Stepwise mutation of a nanobody against a CRISPR-associated protein

The target was a CRISPR-associated protein from Bacillota, and the sequence used may be one domain of it. The site comprised loops bearing prolines and a tryptophan, a short stretch of strand and an adjoining helical surface.

Target sequence: MERCFLNHTNHPSDRWGKEQMRAASSYGVVEDLPFPAVLPGWTTEQVDALAAAYAARILDREPAAVLCQGESCYVFSLVTRLKAAGIPVLAACSERRVREREDEAGNIIRESQFCFVQFRGY

Starting nanobody sequence: QVQLQESGGGLVQAGGSLRLSCAASGYTVSTNQMGWYRQAPGKEREFVAAIFPLGITIYADSVKGRFTISRDNAKNTVYLQMNSLKPEDTAVYYCAAIDDGGGLKIYWGQGTQVTVSS

This is the structural model for those sequences.
């Protein structure tokens, strides 16, 4: 079976730039698994149970790597479980870049963008 | 825009059952996180149950084993099956659609009254 690069973030892969897509594709076919909203009112036990349920589903997919970023308590629990099972788990590293452009009126507009640099292992 | 329409509330005797429905429009149930909350008079709104895209569910401790959240993707509808109802389950029940696309945002339904008599 063809292995996948599993995107477990709230940043859908159809909106990634070429560099991020190229880096992810070196691991396998990119597949999205949207990151759950971890609500602030949930208990530690509820967050851990959610992470355990997602870990089981992710392990069944046997991905080549998992990109995981989001709410800290969930991420820690999930990454710990996936790494214990031998799955590479990554975070996307980006840098803030400022770009200048001219609008139709001739004004200089400064815009901030986060540009992908690399995936880094947990 | 996102609209949530609850139904199925009513008066029921302790030990009885009810099934709540939440029909969603402008929001796809199968690919999004949905939940049920409730608010009893004089209390804060509290979490009851949530369902996630993979069919994963979580519950408040007070309802575990008695309530089941489920969905019908073809009808774009979420359900709350409530069994073994107790007077303390009396509340207005709200369907919630969860959007985390730049900041956590919760869309609420209008609520449906559940009253459990002893």
């Amino acid at each position: 079976m063809e292995r996948c690069f599993l995107n477990h973030t709230n940043h859908p892969s159809d909106r990634w730039g070429k560099e991020q897509m190229r880096a992810a594709s070196s691991y396998g076919v990119v597949e999205d698994l949207p990151f759950p909203a971890v609500l602030p009112g949930w208990t530690t036990e509820q967050v851990d149970a959610l992470a355990a349920a997602y870990a089981a589903r992710i392990l069944d997919r046997e991905p080549a790597a998992v990109l995981c970023q989001g709410e800290s308590c969930y991420v820690f629990s999930l990454v710990t479980r996936l790494k214990a099972a031998g799955i590479p788990v990554l975070a996307a590293c980006s840098e803030r870049r400022v770009r200048e452009r001219e609008d139709e009126a001739g004004n200089i507009i400064r815009e901030s963008q986060f540009c992908f640099v690399q995936f880094r292992g947990y | 825009q996102v609209q949530l329409q609850e139904s199925g509330g009513g008066l029921v005797q302790a030990g009885g059952s009810l099934r709540l429905s939440c029909a969603a429009s402008g929001y796809t149930v199968s690919t999004n996180q949905m939940g049920w909350y409730r608010q009893a008079p004089g209390k804060e709104r509290e979490f009851v149950a949530a369902i996630f895209p993979l069919g994963i569910t979580i519950y408040a401790d007070s309802v575990k084993g008695r309530f089941t959240i489920s969905r019908d993707n073809a009808k774009n509808t979420v359900y709350l099956q409530m069994n073994s109802l107790k007077p303390e389950d009396t509340a207005v029940y709200y369907c919630a659609a969860i959007d985390d696309g730049g900041g956590l945002k919760i869309y609420w339904g209008q609520g449906t009254q559940v009253t459990v008599s002893s």

All structures and effects on binding were computed, and none was measured. Residues are numbered sequentially along each chain, without an antibody numbering scheme. Mutations always refer to the binder, and each step was built on and compared with the best design so far.

With Ala50Thr in CDR2 and Asp100Glu in CDR3, predicted binding was weaker than for the starting design. Binder Thr50, like the alanine, only grazed target Trp42. The longer glutamate kept the contact with target Ala37, reached Pro36 and hydrogen-bonded to Asn10. These added contacts did not explain the decline.

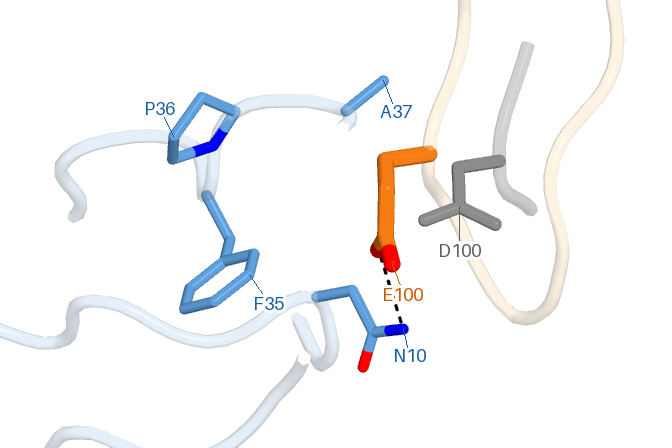
Asp100Glu with target Asn10, Phe35, Pro36 and Ala37; in close-ups the old side chain is gray, the new one orange and target residues blue. The close-ups each come from a single predicted structure, whose polar contacts are dashed; the text goes by what most predictions agree on, which may be fewer bonds.

Ala50Tyr and Tyr59His, both in CDR2, were predicted to reduce binding. The new tyrosine lay against target Leu39 and Trp42, while the histidine gave up a marginal contact with target Gln46. Binder Leu104 gained target Ala37 as Asp100 lost it, and the binder's framework Phe47 lost target Trp42. The large ring may have displaced an existing partner of the tryptophan.

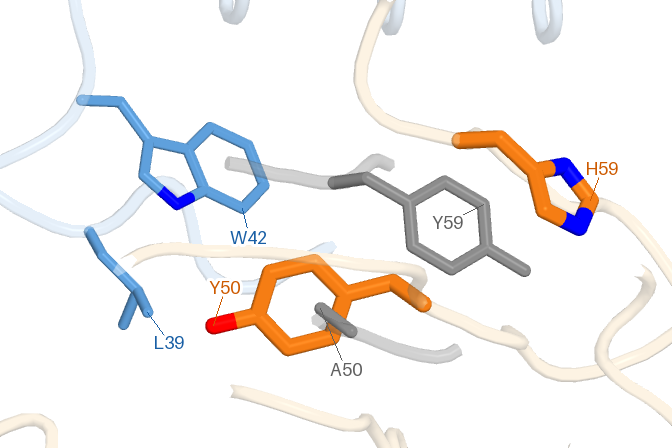
Ala50Tyr and Tyr59His with target Leu39 and Trp42.

The variant carrying Phe52Leu in CDR2 and Ile98Leu in CDR3 underperformed the starting design in the prediction by a wide margin. Binder Phe52 had touched target Pro36, Trp42 and Leu50, and the leucine exchanged Trp42 for Tyr54. Binder Leu98 pressed more closely than isoleucine on target Ala37 and Leu39, binder Asp100 lost Ala37, and binder Ile58 gained target Gln46.

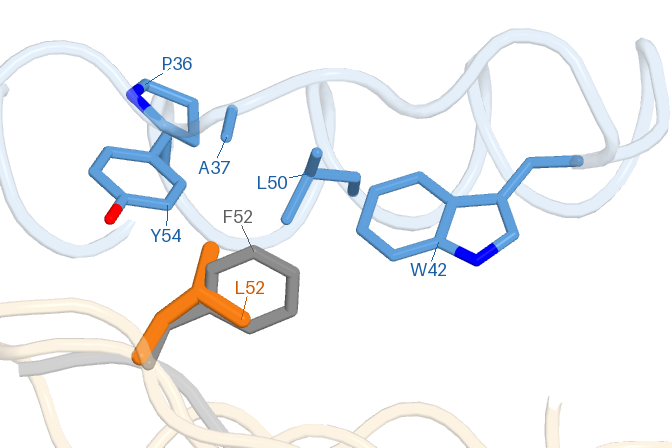
Phe52Leu with target Pro36, Ala37, Trp42, Leu50 and Tyr54.

Leu54Asp in CDR2 and Leu104Pro in CDR3 shifted predicted binding unfavorably. Binder Leu54 had rested on target Leu33 and Arg57, with a backbone hydrogen bond to the arginine. Aspartate lost all of this, instead touching and hydrogen-bonding to target Tyr54. Proline preserved the contact with target Leu39. A short, charged side chain plausibly suited the surface around target Leu33 poorly, although the proline may also have contributed.

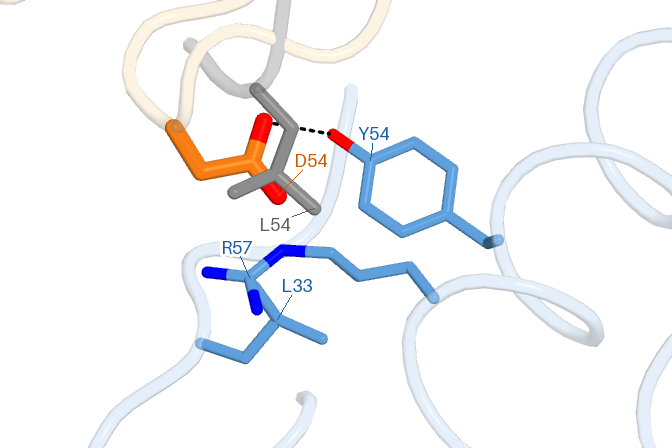
Leu54Asp with target Leu33, Tyr54 and Arg57.

Given Asp100Lys alone, the binder was expected to bind about as well as before, and the mutation was not kept. Lysine still touched target Ala37 and added a hydrogen bond to the backbone of target Phe35, while binder Leu104 lost target Leu39. The charge at this position appeared to matter little.

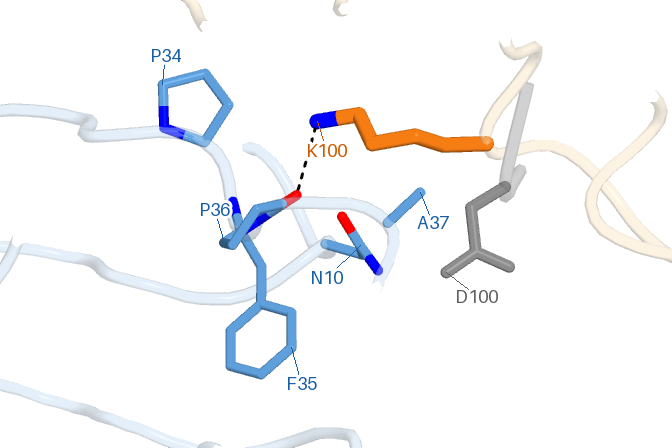
Asp100Lys with target Asn10, Pro34, Phe35, Pro36 and Ala37.

Following Phe52Leu alone, the modelled complex was less stable. Leucine touched target Pro36 and Tyr54 but no longer Trp42 or Leu50. The decline was smaller than when Ile98Leu accompanied it, suggesting that the CDR3 mutation had added a cost of its own.

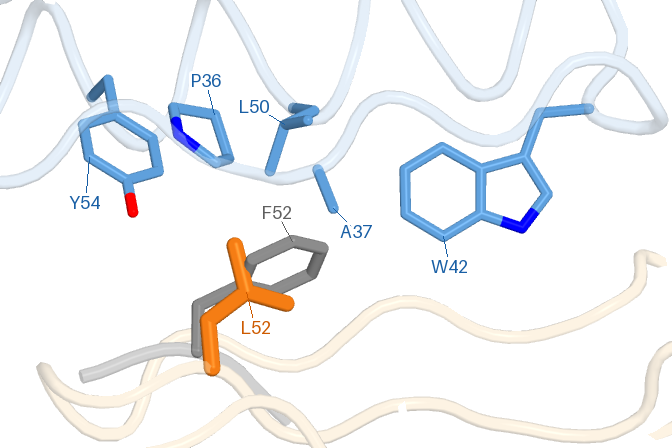
Phe52Leu with target Pro36, Ala37, Trp42, Leu50 and Tyr54.

With Phe52Val and the CDR3 mutation Gly101Asp in place, predicted binding was stronger, and both were carried forward. Valine touched target Pro36, Leu50 and Tyr54. Like leucine it lost Trp42, so that contact was evidently dispensable. Where glycine had made no lasting contact, aspartate came just within reach of target Asn10 and the oppositely charged Arg15.

Nearby, binder Pro53 gained target Pro34, and binder Phe47 gained target Leu39. Binder Leu54 lost target Leu33 but formed a backbone hydrogen bond to target Tyr54, and binder Ile56 lost target Arg57. The compact valine may have let CDR2 settle differently, but its effect could not be separated from that of the new charge.

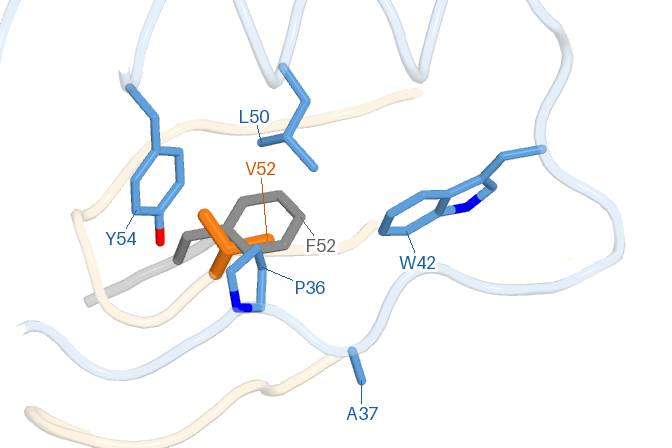
Phe52Val with target Pro36, Ala37, Trp42, Leu50 and Tyr54.

Val52Leu and Ile58Met, both in CDR2, were predicted to reduce binding. Leucine lost target Leu50, and methionine kept target Gln46 and Leu50 but lost Trp42. Binder Leu54 regained target Leu33 but lost its bond to target Tyr54, while binder Phe47 and Ile56 lost target Leu39 and Leu50, respectively. Leucine at binder position 52 had now accompanied a decline in several settings, suggesting a poor match in shape.

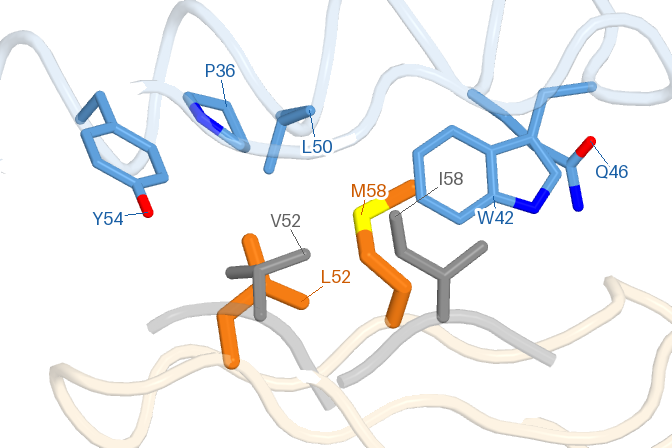
Val52Leu and Ile58Met with target Pro36, Trp42, Gln46, Leu50 and Tyr54.

The variant with Leu54Phe and Asp101Lys fell short of the best design so far in predicted binding. Phenylalanine added target Leu33 to the leucine's contacts with Tyr54 and Arg57. Its backbone bonded to Arg57, and binder Pro53 took over the bond to target Tyr54. Lysine made no persistent contact. Placing a positive charge near target Arg15 was a plausible cause, though the larger ring could not be excluded.

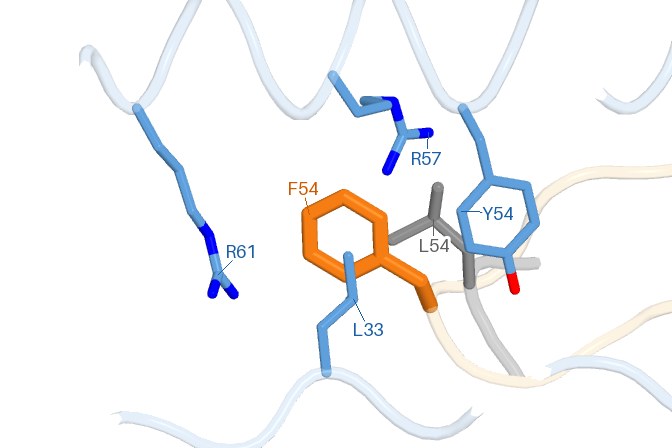
Leu54Phe with target Leu33, Tyr54, Arg57 and Arg61.

Leu54Gly and Ile56Gly, both in CDR2, shifted predicted binding sharply for the worse. The original side chains had together covered target Leu50, Ala53, Tyr54 and Arg57, whereas the glycines merely brushed Arg57 and Ala53. Binder Val52 and Pro53 also lost target Pro36 and Pro34, although Pro53 gained a backbone bond to target Arg57. The pair probably removed nonpolar cover from the target helix and loosened the loop.

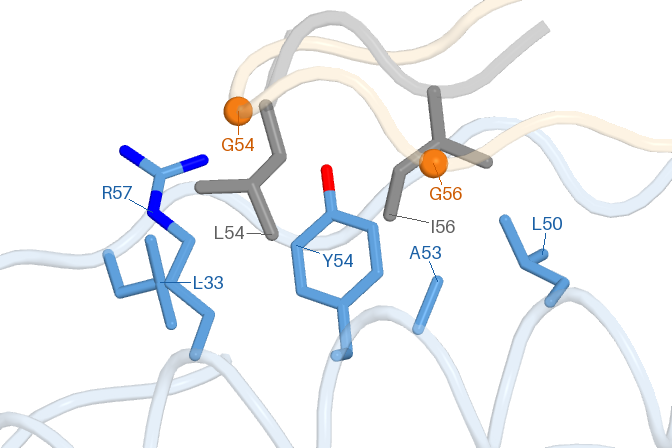
Leu54Gly and Ile56Gly with target Leu33, Leu50, Ala53, Tyr54 and Arg57.

Given Pro53Arg in CDR2, the binder was expected to bind less well. Proline had touched target Pro34 and Pro36, and arginine kept only Pro34. Binder Leu54 traded its bond to target Tyr54 for contact with target Leu33, and binder Phe47 lost target Leu39. Proline restricts the backbone, so its removal may have left the loop less well shaped for the site.

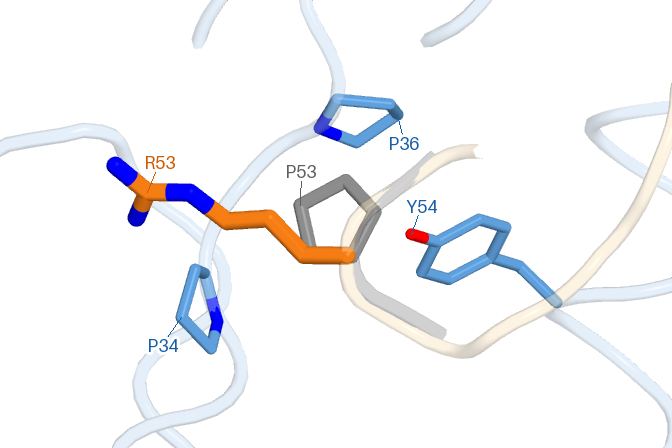
Pro53Arg with target Pro34, Pro36 and Tyr54.

Following Gln33Leu in CDR1 and Asp100Asn, the modelled complex was much less stable. Leucine touched target Ala37, Leu39 and Trp42 but could not make the glutamine's hydrogen bond to the Ala37 backbone. Asparagine bonded to the backbone of target Phe35 in place of the aspartate's link to Asn10. Binder Val52 and Pro53 lost target Pro36 and Pro34. Since binder position 100 had earlier tolerated lysine, the missing glutamine bond was the likelier cause.

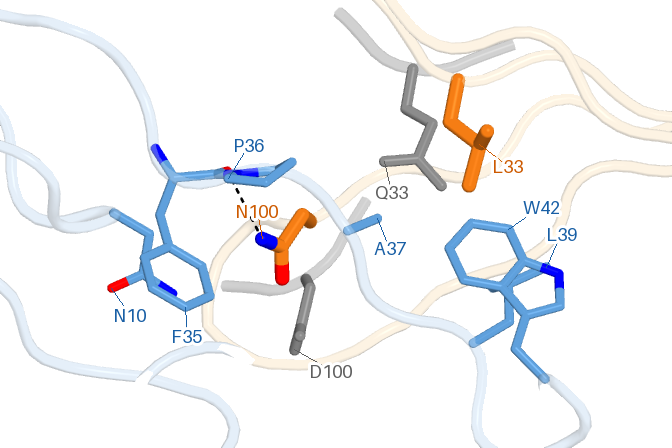
Gln33Leu and Asp100Asn with target Asn10, Phe35, Pro36, Ala37, Leu39 and Trp42.

With Pro53Asp and the CDR3 mutation Gly102Pro, predicted binding was weaker. Binder position 102 made no lasting contact before or after. Aspartate, like arginine, kept target Pro34 and lost Pro36. The same neighboring shifts recurred, and binder Val52 also lost target Leu50. Similar results with opposite charges pointed to the missing proline, although stiffening CDR3 may have played a part.

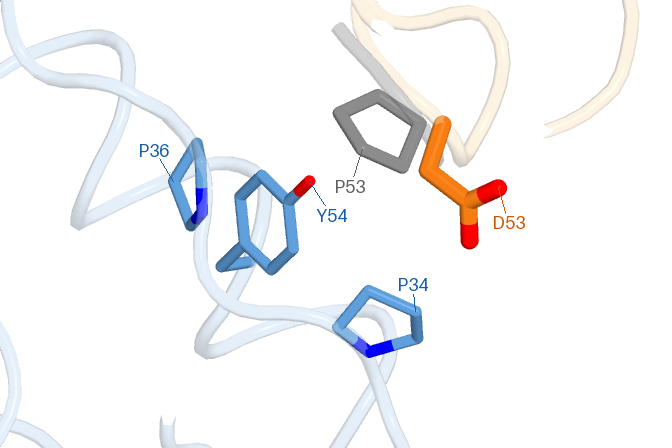
Pro53Asp with target Pro34, Pro36 and Tyr54.

Gly55Asp in CDR2 was predicted to enhance binding and was carried forward. Neither residue touched the target consistently. The backbone bond to target Tyr54 passed from binder Leu54 to Pro53, and Leu54 regained target Leu33, while binder Phe47 and Val52 lost target Leu39 and Leu50. Similar shifts had accompanied declines, so the contacts did not explain the gain. An effect on loop conformation was possible.

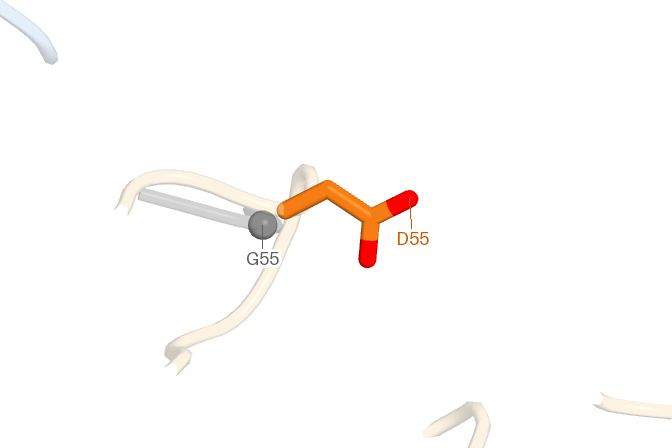
Gly55Asp, with no target residue close enough to be drawn.

The variant with Thr31Ile in CDR1 and Ile58Val outperformed the best design so far in the prediction, and both mutations were kept. Binder position 31 remained without a steady contact. Valine retained target Trp42 and Gln46 but lost Leu50, and binder Ala50 now sat against the tryptophan. The shorter side chain may have allowed a closer approach, though neither mutation was tested alone.

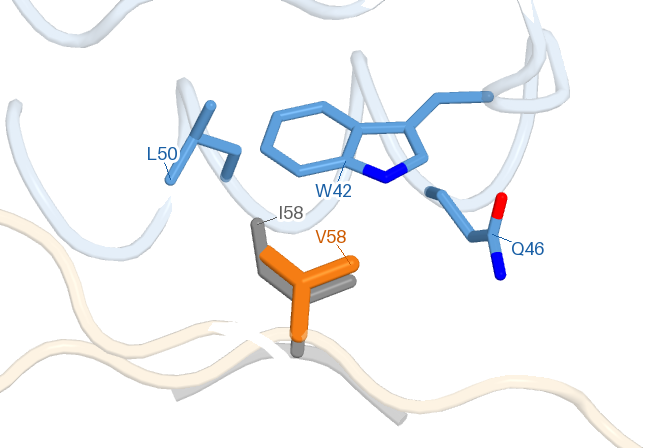
Ile58Val with target Trp42, Gln46 and Leu50.

Gln33Tyr and Pro53Trp shifted predicted binding strongly in the unfavorable direction. The complex could not be modelled with confidence, so no new contacts could be assigned. Large rings had replaced the glutamine bonded to target Ala37 and the proline lying against target Pro34, and either may have been too bulky.

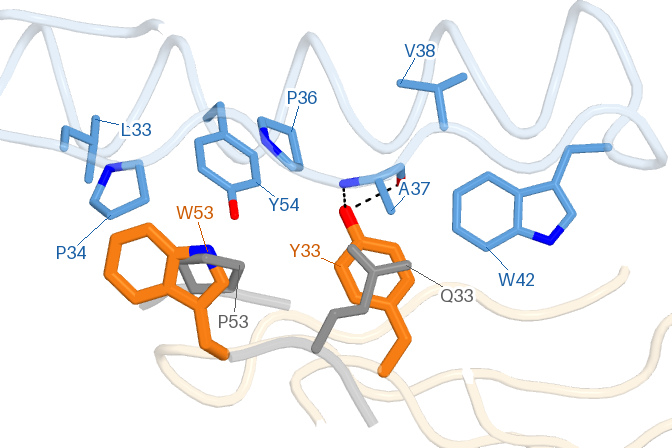
Gln33Tyr and Pro53Trp with target Leu33, Pro34, Pro36, Ala37, Val38, Trp42 and Tyr54.

Given Pro53Ile and Leu54Trp, the binder was expected to bind less well. Isoleucine kept the backbone bond to target Tyr54 but moved from target Pro34 to Leu33. Tryptophan retained the leucine's contacts and extended to target Ile58 and Arg61. The wider coverage brought no net benefit, perhaps because the binder's proline was again missing.

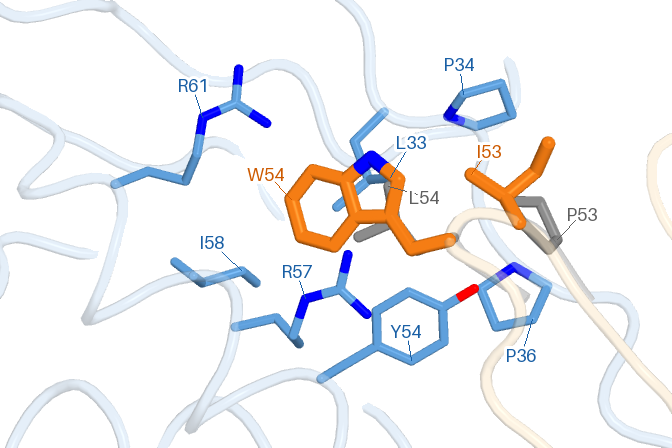
Pro53Ile and Leu54Trp with target Leu33, Pro34, Pro36, Tyr54, Arg57, Ile58 and Arg61.

The best design overall carried Thr31Ile, Phe52Val, Gly55Asp, Ile58Val and Gly101Asp. It was predicted to bind far better than the starting design, and its interface was modelled with confidence. In it, binder Asp101 formed a salt bridge with target Arg15, and the backbone of binder Tyr59 hydrogen-bonded to target Gln46.

Final nanobody sequence: QVQLQESGGGLVQAGGSLRLSCAASGYTVSINQMGWYRQAPGKEREFVAAIVPLDITVYADSVKGRFTISRDNAKNTVYLQMNSLKPEDTAVYYCAAIDDDGGLKIYWGQGTQVTVSS

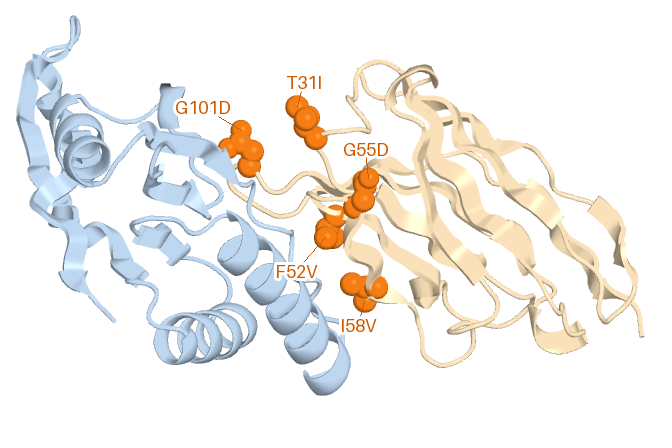
The whole final complex, with the target pale blue, the binder pale orange and the side chains that differ from the start as orange spheres.

The predictions favored an interface carried mainly by compact, nonpolar CDR2 side chains. These were binder Val52 against target Pro36 and Tyr54, binder Pro53 against target Pro34, and binder Leu54 and Ile56 across target Leu33, Ala53, Tyr54 and Arg57. Target Trp42 was met by binder Phe47 and the small Ala50 and Val58, and target Leu39 by binder Leu104. The favored polar features were binder Gln33 bonding to the target Ala37 backbone, an acidic binder residue 101 facing target Arg15, and aspartate at binder position 55, which made no steady contact.

The predictions disfavored leucine at binder position 52 and every tested replacement of binder Pro53. Variants that replaced binder Gln33, stripped the side chains from binder positions 54 and 56, or enlarged those at 50, 54 or 58 also fared worse, although these mutations were tested only in pairs. Adding bulk to reach more of the target did not improve predicted binding.